Engineer: The target is a VapC family toxin of a type II toxin-antitoxin system from Myxococcota, possibly just one domain: MLLDTCALLWLVGDPARLSARRARAALESTETEAYVSAISGFEIAVKHQKGKLSLPLPPRGWLAQAFVAYVLRELPITLQIAALGPEVRVSHADPCDRMIVATAQLHGVPVMTSDHLISACKDIEIIW

The starting design is a 63-residue minibinder: MERYEPELEALMDSAVERLRRRYGGTDPEEILREPYEEALANADEEEASFLRAFMARLREKLA

Structure prediction before any mutation:
């Protein structure tokens, strides 16, 4: 499954807030890999730079430690994903959300998200 | 051993609890090896020093 940026931040920073039953079950399953898009790293770094997100470490260090501790796997932004992003069927979604949806579509994986705009997309499966 | 900031200690405690719950029959070293090696491969010198200290502390909590 692919975590959106908010799900990643809750998993690492405050896992008790990640209370949705399907999301918790998926994260506890030994058969489910937890993926994170490279675009979430960009989004986190931008929000931290703008003072909109507080982290205990600089973003690169925080992400590296989170990936080790939570056994996360990165999915890169390929040219194919970047080109698909504008065409994904998600209304009013920002570019980062479009990259997440495009990544999930091309890899055929569910998205873990509480975002109503992403959840309305019929081309991907949602876990929440 | 020097302690990390309280927020980093809480992150490690939460991660240890999840690792034990999800992977409880498997050696933690086997689970963490690949993500740790990948993180080190991408780290500059300062980041690698923090990662080694972080991993050493995480191993202590798993023991």
């Amino acid at each position: 499954m692919l975590l959106d940026t908010c799900a990643l931040l809750w998993l690492v920073g405050d896992p008790a807030r990640l209370s949705a039953r399907r999301a918790r079950a998926a994260l506890e399953s030994t058969e489910t890999e937890a993926y994170v898009s490279a675009i979430s790293g960009f989004e986190i770094a931008v929000k931290h730079q703008k003072g909109k997100l507080s982290l205990p470490l600089p973003p690169r260090g925080w992400l590296a430690q989170a990936f080790v501790a939570y056994v996360l796997r990165e999915l890169p932004i390929t040219l194919q994903i970047a080109a698909l992003g504008p065409e994904v069927r998600v209304s009013h979604a920002d570019p980062c959300d479009r990259m997440i949806v495009a990544t999930a579509q091309l890899h055929g994986v569910p998205v873990m998200t509480s975002d109503h705009l992403i959840s309305a997309c019929k081309d991907i499966e949602i876990i929440w | 051993m020097e302690r990390y900031e309280p927020e980093l200690e809480a992150l490690m405690d939460s991660a240890v609890e999840r690792l034990r719950r999800r992977y409880g029959g498997t050696d933690p070293e086997e689970i963490l090896r690949e993500p740790y090696e990948e993180a080190l491969a991408n780290a500059d010198e300062e980041e690698a020093s923090f990662l080694r200290a972080f991993m050493a502390r995480l191993r202590e909590k798993l023991a």

Which site are we looking at?

Analyst: Mainly the target's helix from Arg60 to Tyr70 and its flanking residues, plus the stretches around Val12 and Glu28. All structures and binding outcomes here come from a prediction model rather than from measurement.

Engineer: The first design is R18Y+Y23L+L32F. What do those binder residues touch beforehand?

Analyst: That is unknown, because the starting design has no reliable placement on the target. Predicted affinity decreases, and the placement stays uncertain.

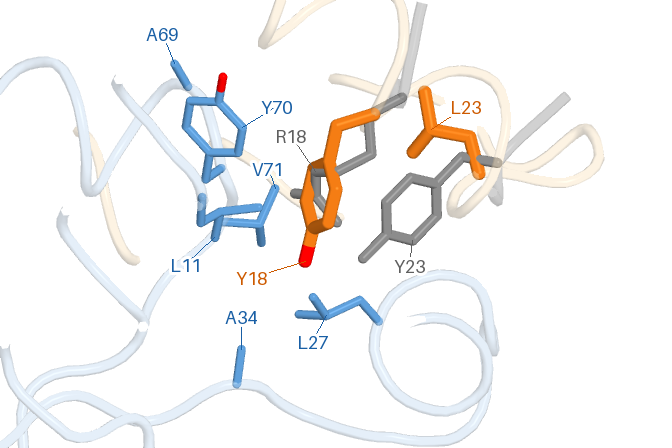
R18Y and Y23L near target Leu11, Leu27 and Tyr70, with old side chains gray, new ones orange and target residues blue. Only one of the repeated predictions is pictured each time, with dashes for its possible hydrogen bonds; only those that persist from model to model count as bonds in the text.

Engineer: What about L19I+F50V+L51I, again with no known contacts to start from?

Analyst: Predicted affinity falls. Beta-branched side chains generally suit helices less well, but without a credible pose that is only a guess.

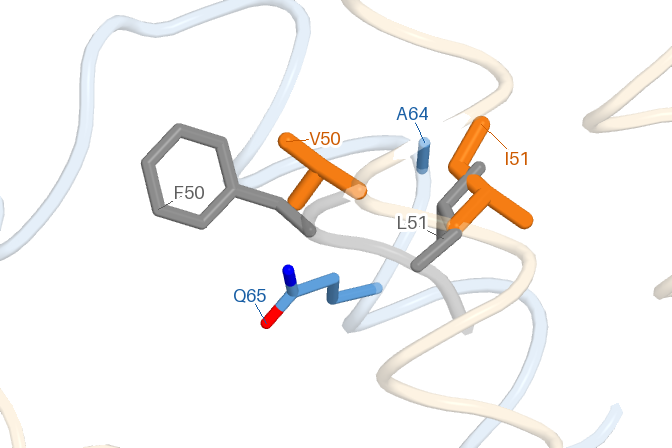
L51I and F50V with target Ala64 and Gln65.

Engineer: And A15L+Y36M, in the binder's first and second helices?

Analyst: Predicted affinity decreases. Neither sequence docks convincingly, so contacts offer no explanation.

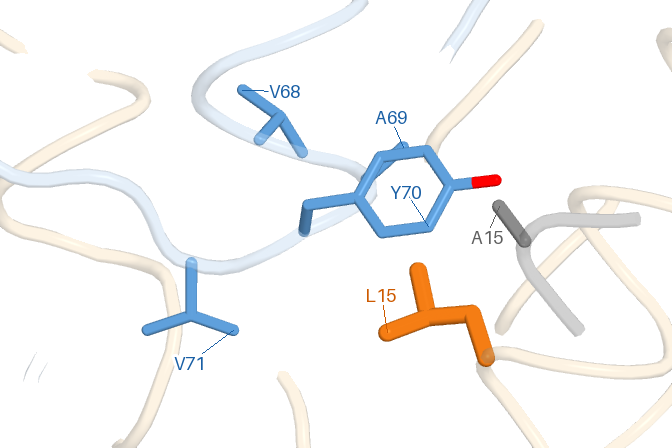
A15L with target Val68, Ala69, Tyr70 and Val71.

Engineer: A15E+R21M adds an acid and removes a positive charge on the first helix.

Analyst: The result is lower predicted affinity, with the binder's position still unresolved.

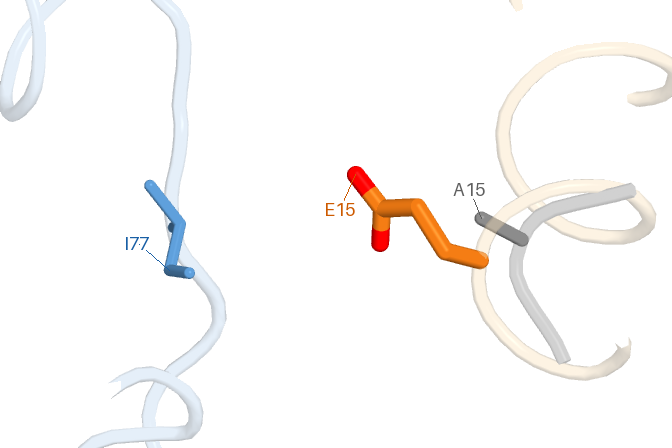
A15E near target Ile77, with the old binder overlaid on the new pose.

Engineer: How does E7T+P35S fare, with two small hydroxyl side chains?

Analyst: Predicted affinity is essentially unchanged, and no dependable pose emerges. The starting design remains the parent sequence.

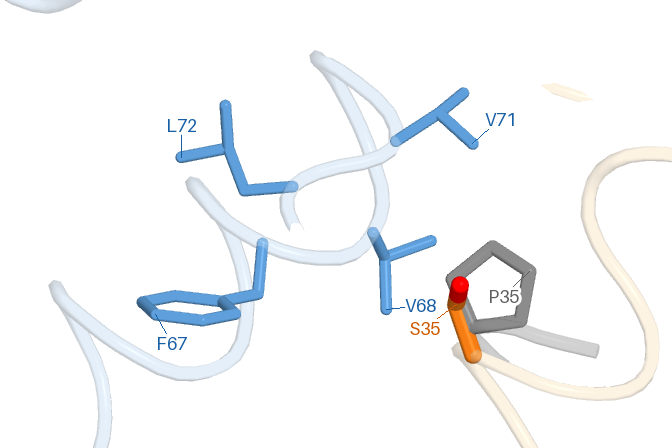
P35S with target Phe67, Val68, Val71 and Leu72.

Engineer: Next is A39M+E47T, in the second and third helices, where neither old residue has an established partner.

Analyst: Predicted affinity increases greatly, and this becomes the parent sequence. The binder now has a defined pose, with Met39 against target Ala64, Phe67 and Val68, while Thr47 grazes target Arg60 and Ala64. A long, flexible, nonpolar side chain plausibly suits that hydrophobic patch, though the two mutations are not separated.

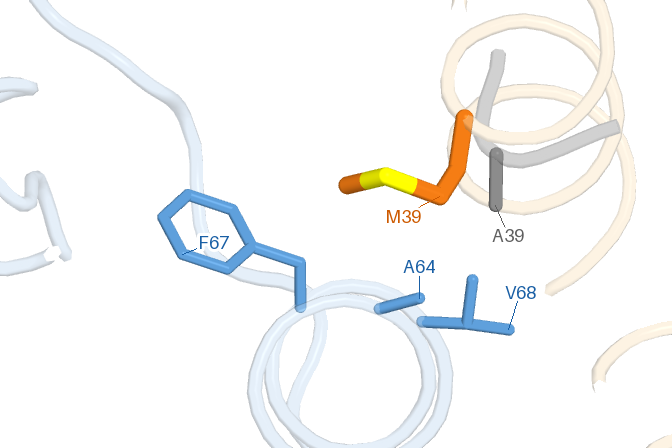
A39M with target Ala64, Phe67 and Val68.

Engineer: Then R22K+E45P. Binder Arg22 rests on target Glu28 and Thr30 and hydrogen bonds to the backbone of Ser29 and Thr32. Glu45 has no lasting contact.

Analyst: Predicted affinity rises, so both are carried forward. Lys22 keeps the packing and bonds to the target backbone at Leu27 and Ser29. Its amine may fit the carbonyls at that helix end well. Pro45 makes no steady contact, but could contribute by stiffening the start of the binder's third helix.

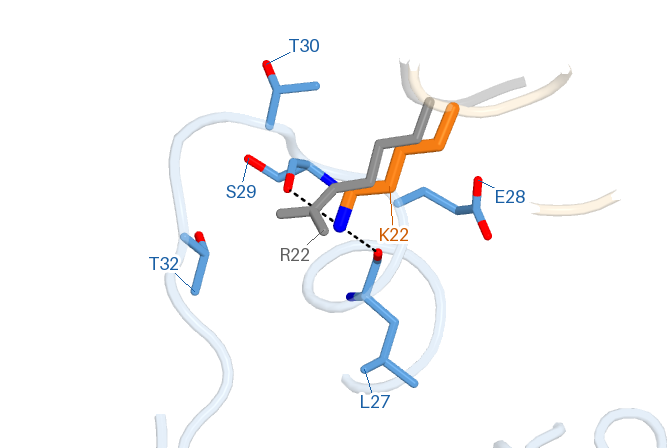
R22K with target Leu27, Glu28, Ser29, Thr30 and Thr32.

Engineer: What about P35S+M39F? Binder Pro35 lies against target Val71, and Met39 covers Ala64, Phe67 and Val68.

Analyst: There is a large decrease in predicted affinity. Phe39 meets the same three residues, Ser35 only brushes target Phe67 and Val68, and contacts shift along the binder's other helices. The rigid ring may fit poorly, or the lost proline packing may matter.

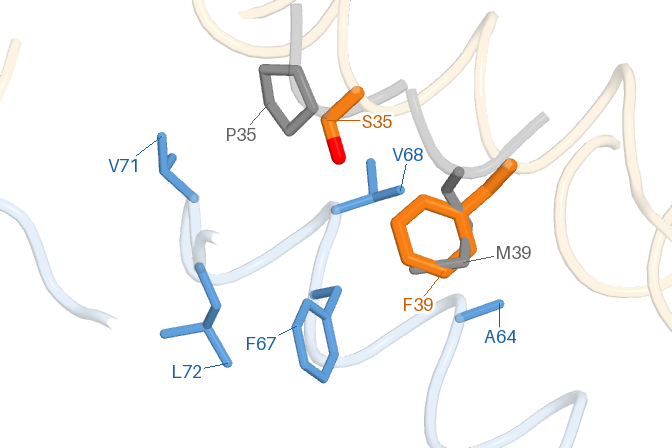
M39F and P35S with target Ala64, Phe67, Val68, Val71 and Leu72.

Engineer: P35V+L51A changes that proline along with binder Leu51, which sits on target Ala64 and Val68.

Analyst: Predicted affinity drops steeply, and the pose becomes unreliable. Alanine probably leaves the hydrophobic patch underfilled, though valine at 35 could share the blame.

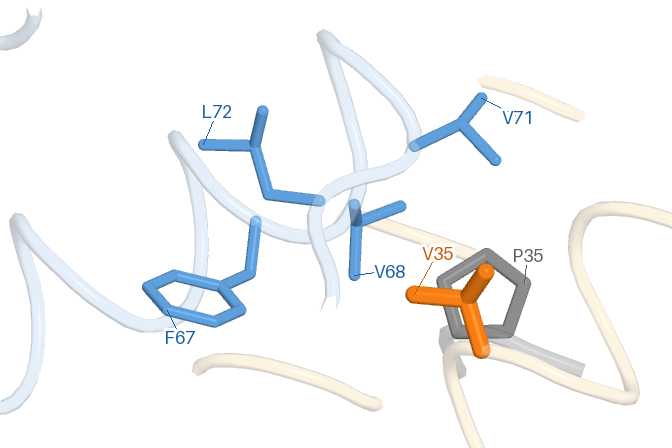
P35V with target Phe67, Val68, Val71 and Leu72.

Engineer: Consider L8F+A15S+R21K. Binder Leu8 touches target Leu57, Ala15 touches Tyr70, and Arg21 forms a salt bridge with Glu28.

Analyst: This design has much lower predicted affinity. Phe8 moves to target Gln65, Ser15 hardly reaches Ala69, and Lys21 loses the salt bridge. Binder Arg18 also loses its contacts with target Leu11 and Leu27. The first helix seems to be unseated, but no single mutation can be blamed.

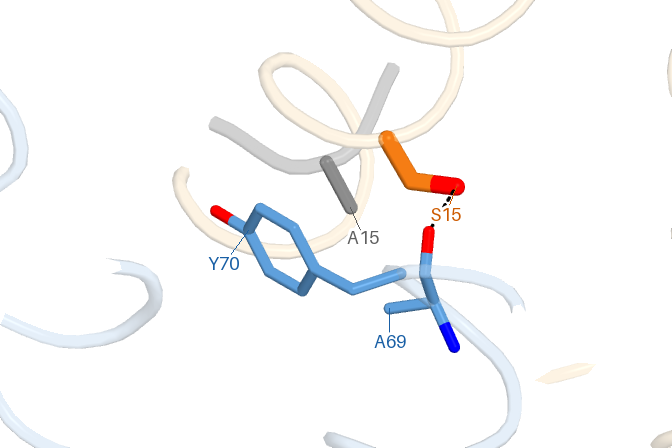
A15S with target Ala69 and Tyr70.

Engineer: R21F+M39Q alters the same salt-bridging arginine and the methionine on the hydrophobic patch.

Analyst: Predicted affinity decreases sharply. Phe21 lies against target Glu28 but cannot pair with its charge, and Gln39 puts a polar amide on Ala64, Phe67 and Val68. Both look like chemical mismatches, even though the residues still touch.

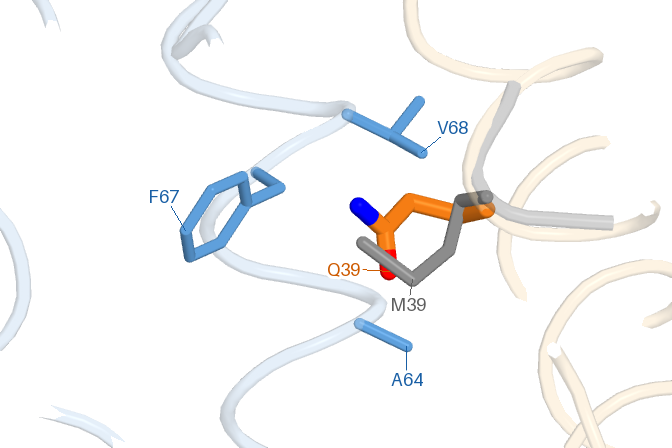
M39Q with target Ala64, Phe67 and Val68.

Engineer: Now S14R+R18F+E38R. Binder Ser14 grazes target Tyr70, and Arg18 contacts target Leu11 and Tyr70 and bonds to the Leu27 backbone. Glu38 has no stable partner.

Analyst: Predicted affinity increases, giving a new parent sequence. Arg14 bonds to the target's Val12 backbone and lies over Gly13 and Pro15. Phe18 gives up the hydrogen bond but stays on target Leu11 and Tyr70, which likely suit an aromatic ring. Arg38 bonds to the target's Leu72 backbone, despite the like charge of nearby Arg73. Binder Glu34 gains a salt bridge to that arginine, and Tyr23 reaches target Val71 as Pro35 loosens from it. The credit belongs to the set.

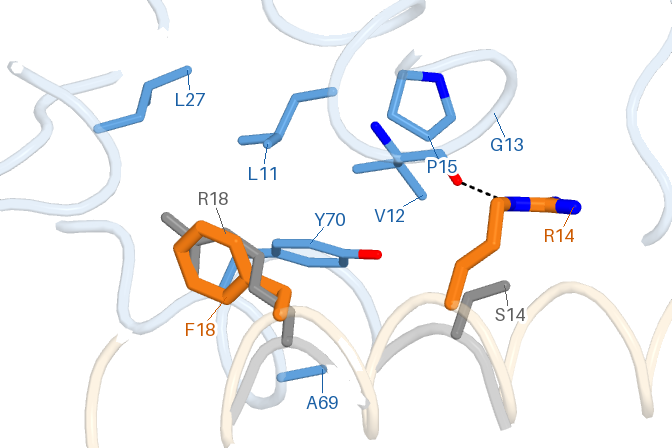
R18F and S14R with target Leu11, Val12, Gly13, Pro15, Leu27, Ala69 and Tyr70.

Engineer: R14S+R38D+M39A replaces both of those backbone-bonding arginines and the methionine on target Ala64, Phe67 and Val68.

Analyst: Predicted affinity holds about level, and the parent sequence stays. Ser14 and Ala39 barely reach the target, and Asp38 has no steady contact. The contacts don't explain why so little changes. Apparently none of the three old side chains is essential here, which hints that Phe18 matters in the preceding gain.

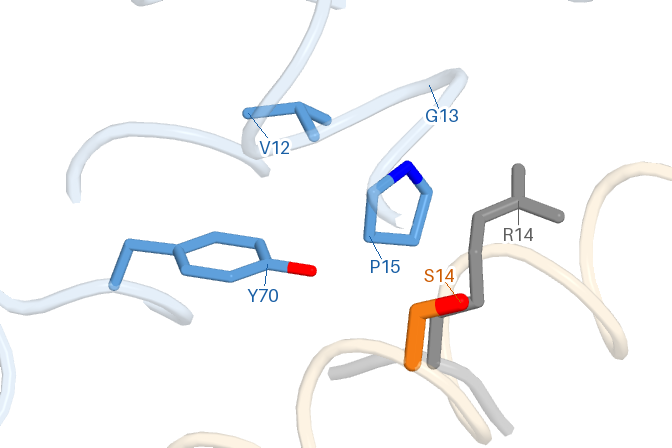
R14S with target Val12, Gly13, Pro15 and Tyr70.

Engineer: What of L11F+S49R? Binder Leu11 touches target Gln65, while Ser49 has no regular contact.

Analyst: No real change in predicted affinity follows, so neither is kept. Phe11 spreads across target Val12, Trp62, Gln65 and Ala66, and Arg49 finds no partner. Binder Phe50 shifts from target Gly61 and Gln65 toward Pro58, so the gains and losses may cancel.

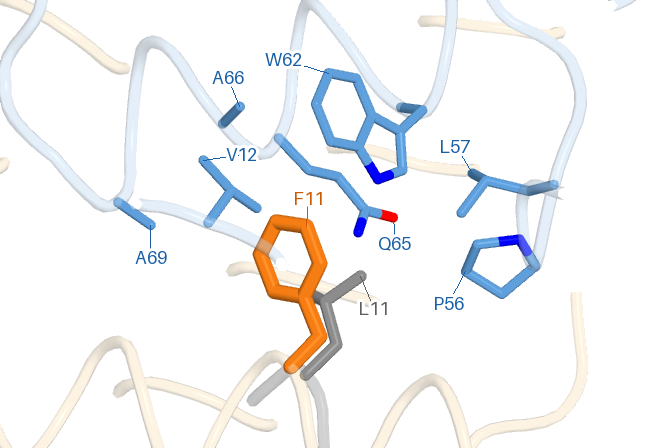
L11F with target Val12, Trp62, Gln65, Ala66 and their neighbours.

Engineer: In L32W+E34Q+F50W, binder Leu32 starts in light contact with target Val68 and Val71. Glu34 pairs with Arg73, and Phe50 lies on Leu57, Gly61 and Gln65.

Analyst: Predicted affinity goes down. Trp32 settles on target Val68, Trp50 sits on Pro58 and Gly61, and neutral Gln34 loses the salt bridge. Binder Tyr23 and Arg38 also lose their holds on target Val71 and Leu72. The missing charge pair or the added bulk could be responsible.

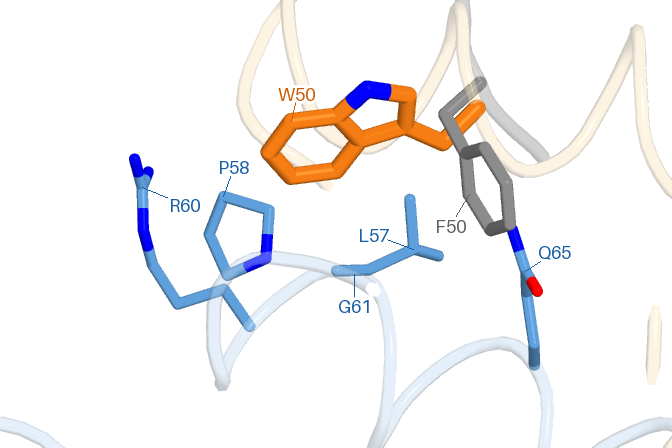
F50W with target Leu57, Pro58, Arg60, Gly61 and Gln65.

Engineer: And L11F+P35S? Binder Leu11 is on target Gln65, and Pro35 now only skims Phe67, Val68 and Val71.

Analyst: Predicted affinity decreases. Phe11 makes the same broad contacts as before, and Ser35 hydrogen bonds to the target's Phe67 backbone. Since L11F is tolerated alongside S49R, suspicion falls on the serine. Proline may help shape the docked binder, a role that need not show in the undocked starting design.

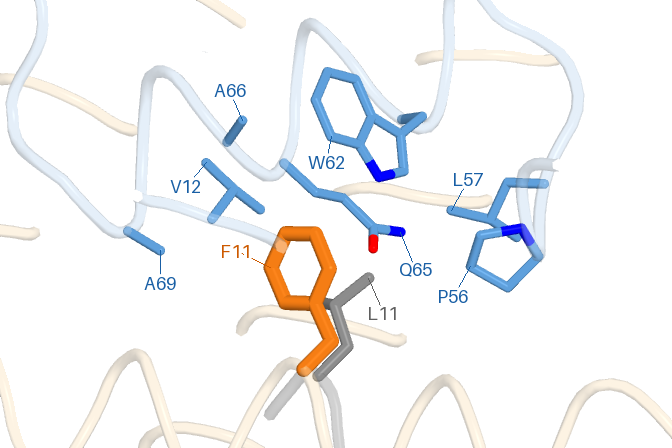
L11F with target Val12, Pro56, Leu57, Trp62, Gln65, Ala66 and Ala69.

Engineer: Take K22E+L51F. Binder Lys22 bonds to the target backbone at Leu27 and Ser29, beside Glu28 and Thr30. Leu51 rests on Ala64 and Val68.

Analyst: A large fall in predicted affinity comes with the loss of any trustworthy pose. Glutamate cannot donate those hydrogen bonds and may be repelled by target Glu28, while phenylalanine could crowd the helix surface. Either might be enough.

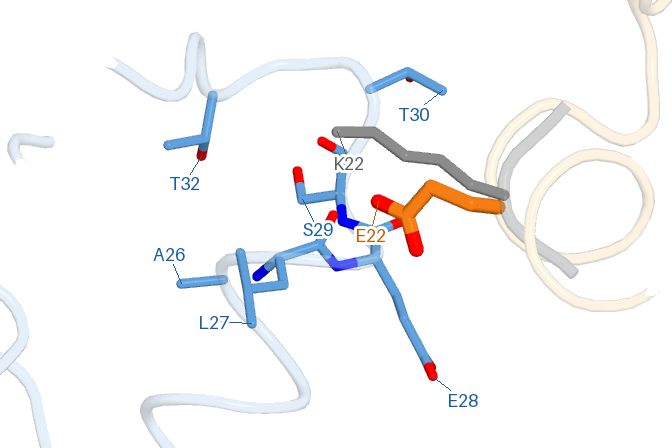
K22E overlaid on the earlier design's pose, with target Leu27, Glu28, Ser29, Thr30 and their neighbours.

Engineer: R38N+L51M changes that same leucine and the arginine bonded to the target's Leu72 backbone.

Analyst: Predicted affinity stays about the same, and the parent sequence is retained. Met51 keeps target Ala64 and Val68 and adds Gln65, suggesting that a flexible side chain near leucine's size fits. Asn38 has no steady contact and binder Glu34 loses its salt bridge, so neither of those polar links seems indispensable.

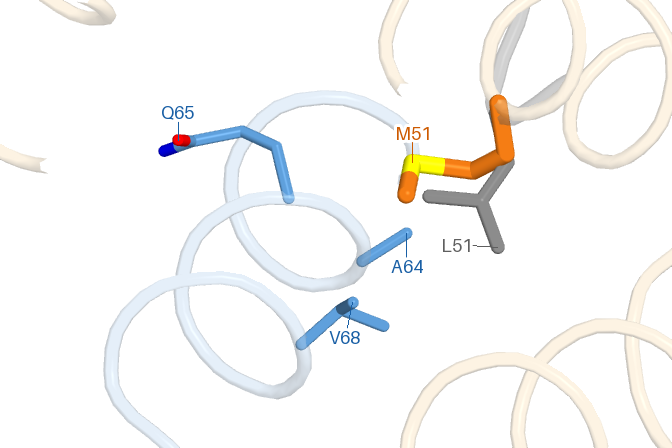
L51M with target Ala64, Gln65 and Val68.

Engineer: Which design is best overall?

Analyst: The one carrying S14R+R18F+R22K+E38R+A39M+E45P+E47T. Its modelled interface is confident and its predicted affinity is far above the start's. Its sequence is: MERYEPELEALMDRAVEFLRRKYGGTDPEEILREPYERMLANADPETASFLRAFMARLREKLA

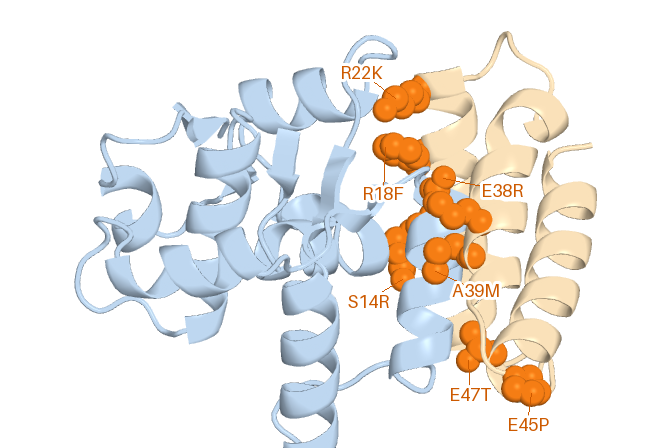
The whole final complex, with the target pale blue, the binder pale orange and side chains that differ from the start as orange spheres.

Engineer: So what does this target want from a binder?

Analyst: The predictions favor nonpolar cover along the target helix from Gly61 to Tyr70. That means leucine or methionine at binder position 51, Phe50 and Phe54 alongside, Ala15 against target Tyr70, and Phe18 on target Leu11 and Tyr70. Met39 suits the patch around target Val68, although a later design tolerates alanine there.

They also favor positive charge near target Glu28, with binder Arg21 forming a salt bridge and Lys22 bonding to the backbone. Binder Glu34 and Asp44 pair with target Arg73 and Arg60 at the edges, while Arg14 and Arg38 appear replaceable.

Predicted affinity is lower in designs that put phenylalanine or glutamine at 39, alanine or phenylalanine at 51, or an acid at 22, and in those that replace Arg21 or, once the binder is docked, Pro35. These mutations all come in combinations, so they are cautions rather than proven individual effects.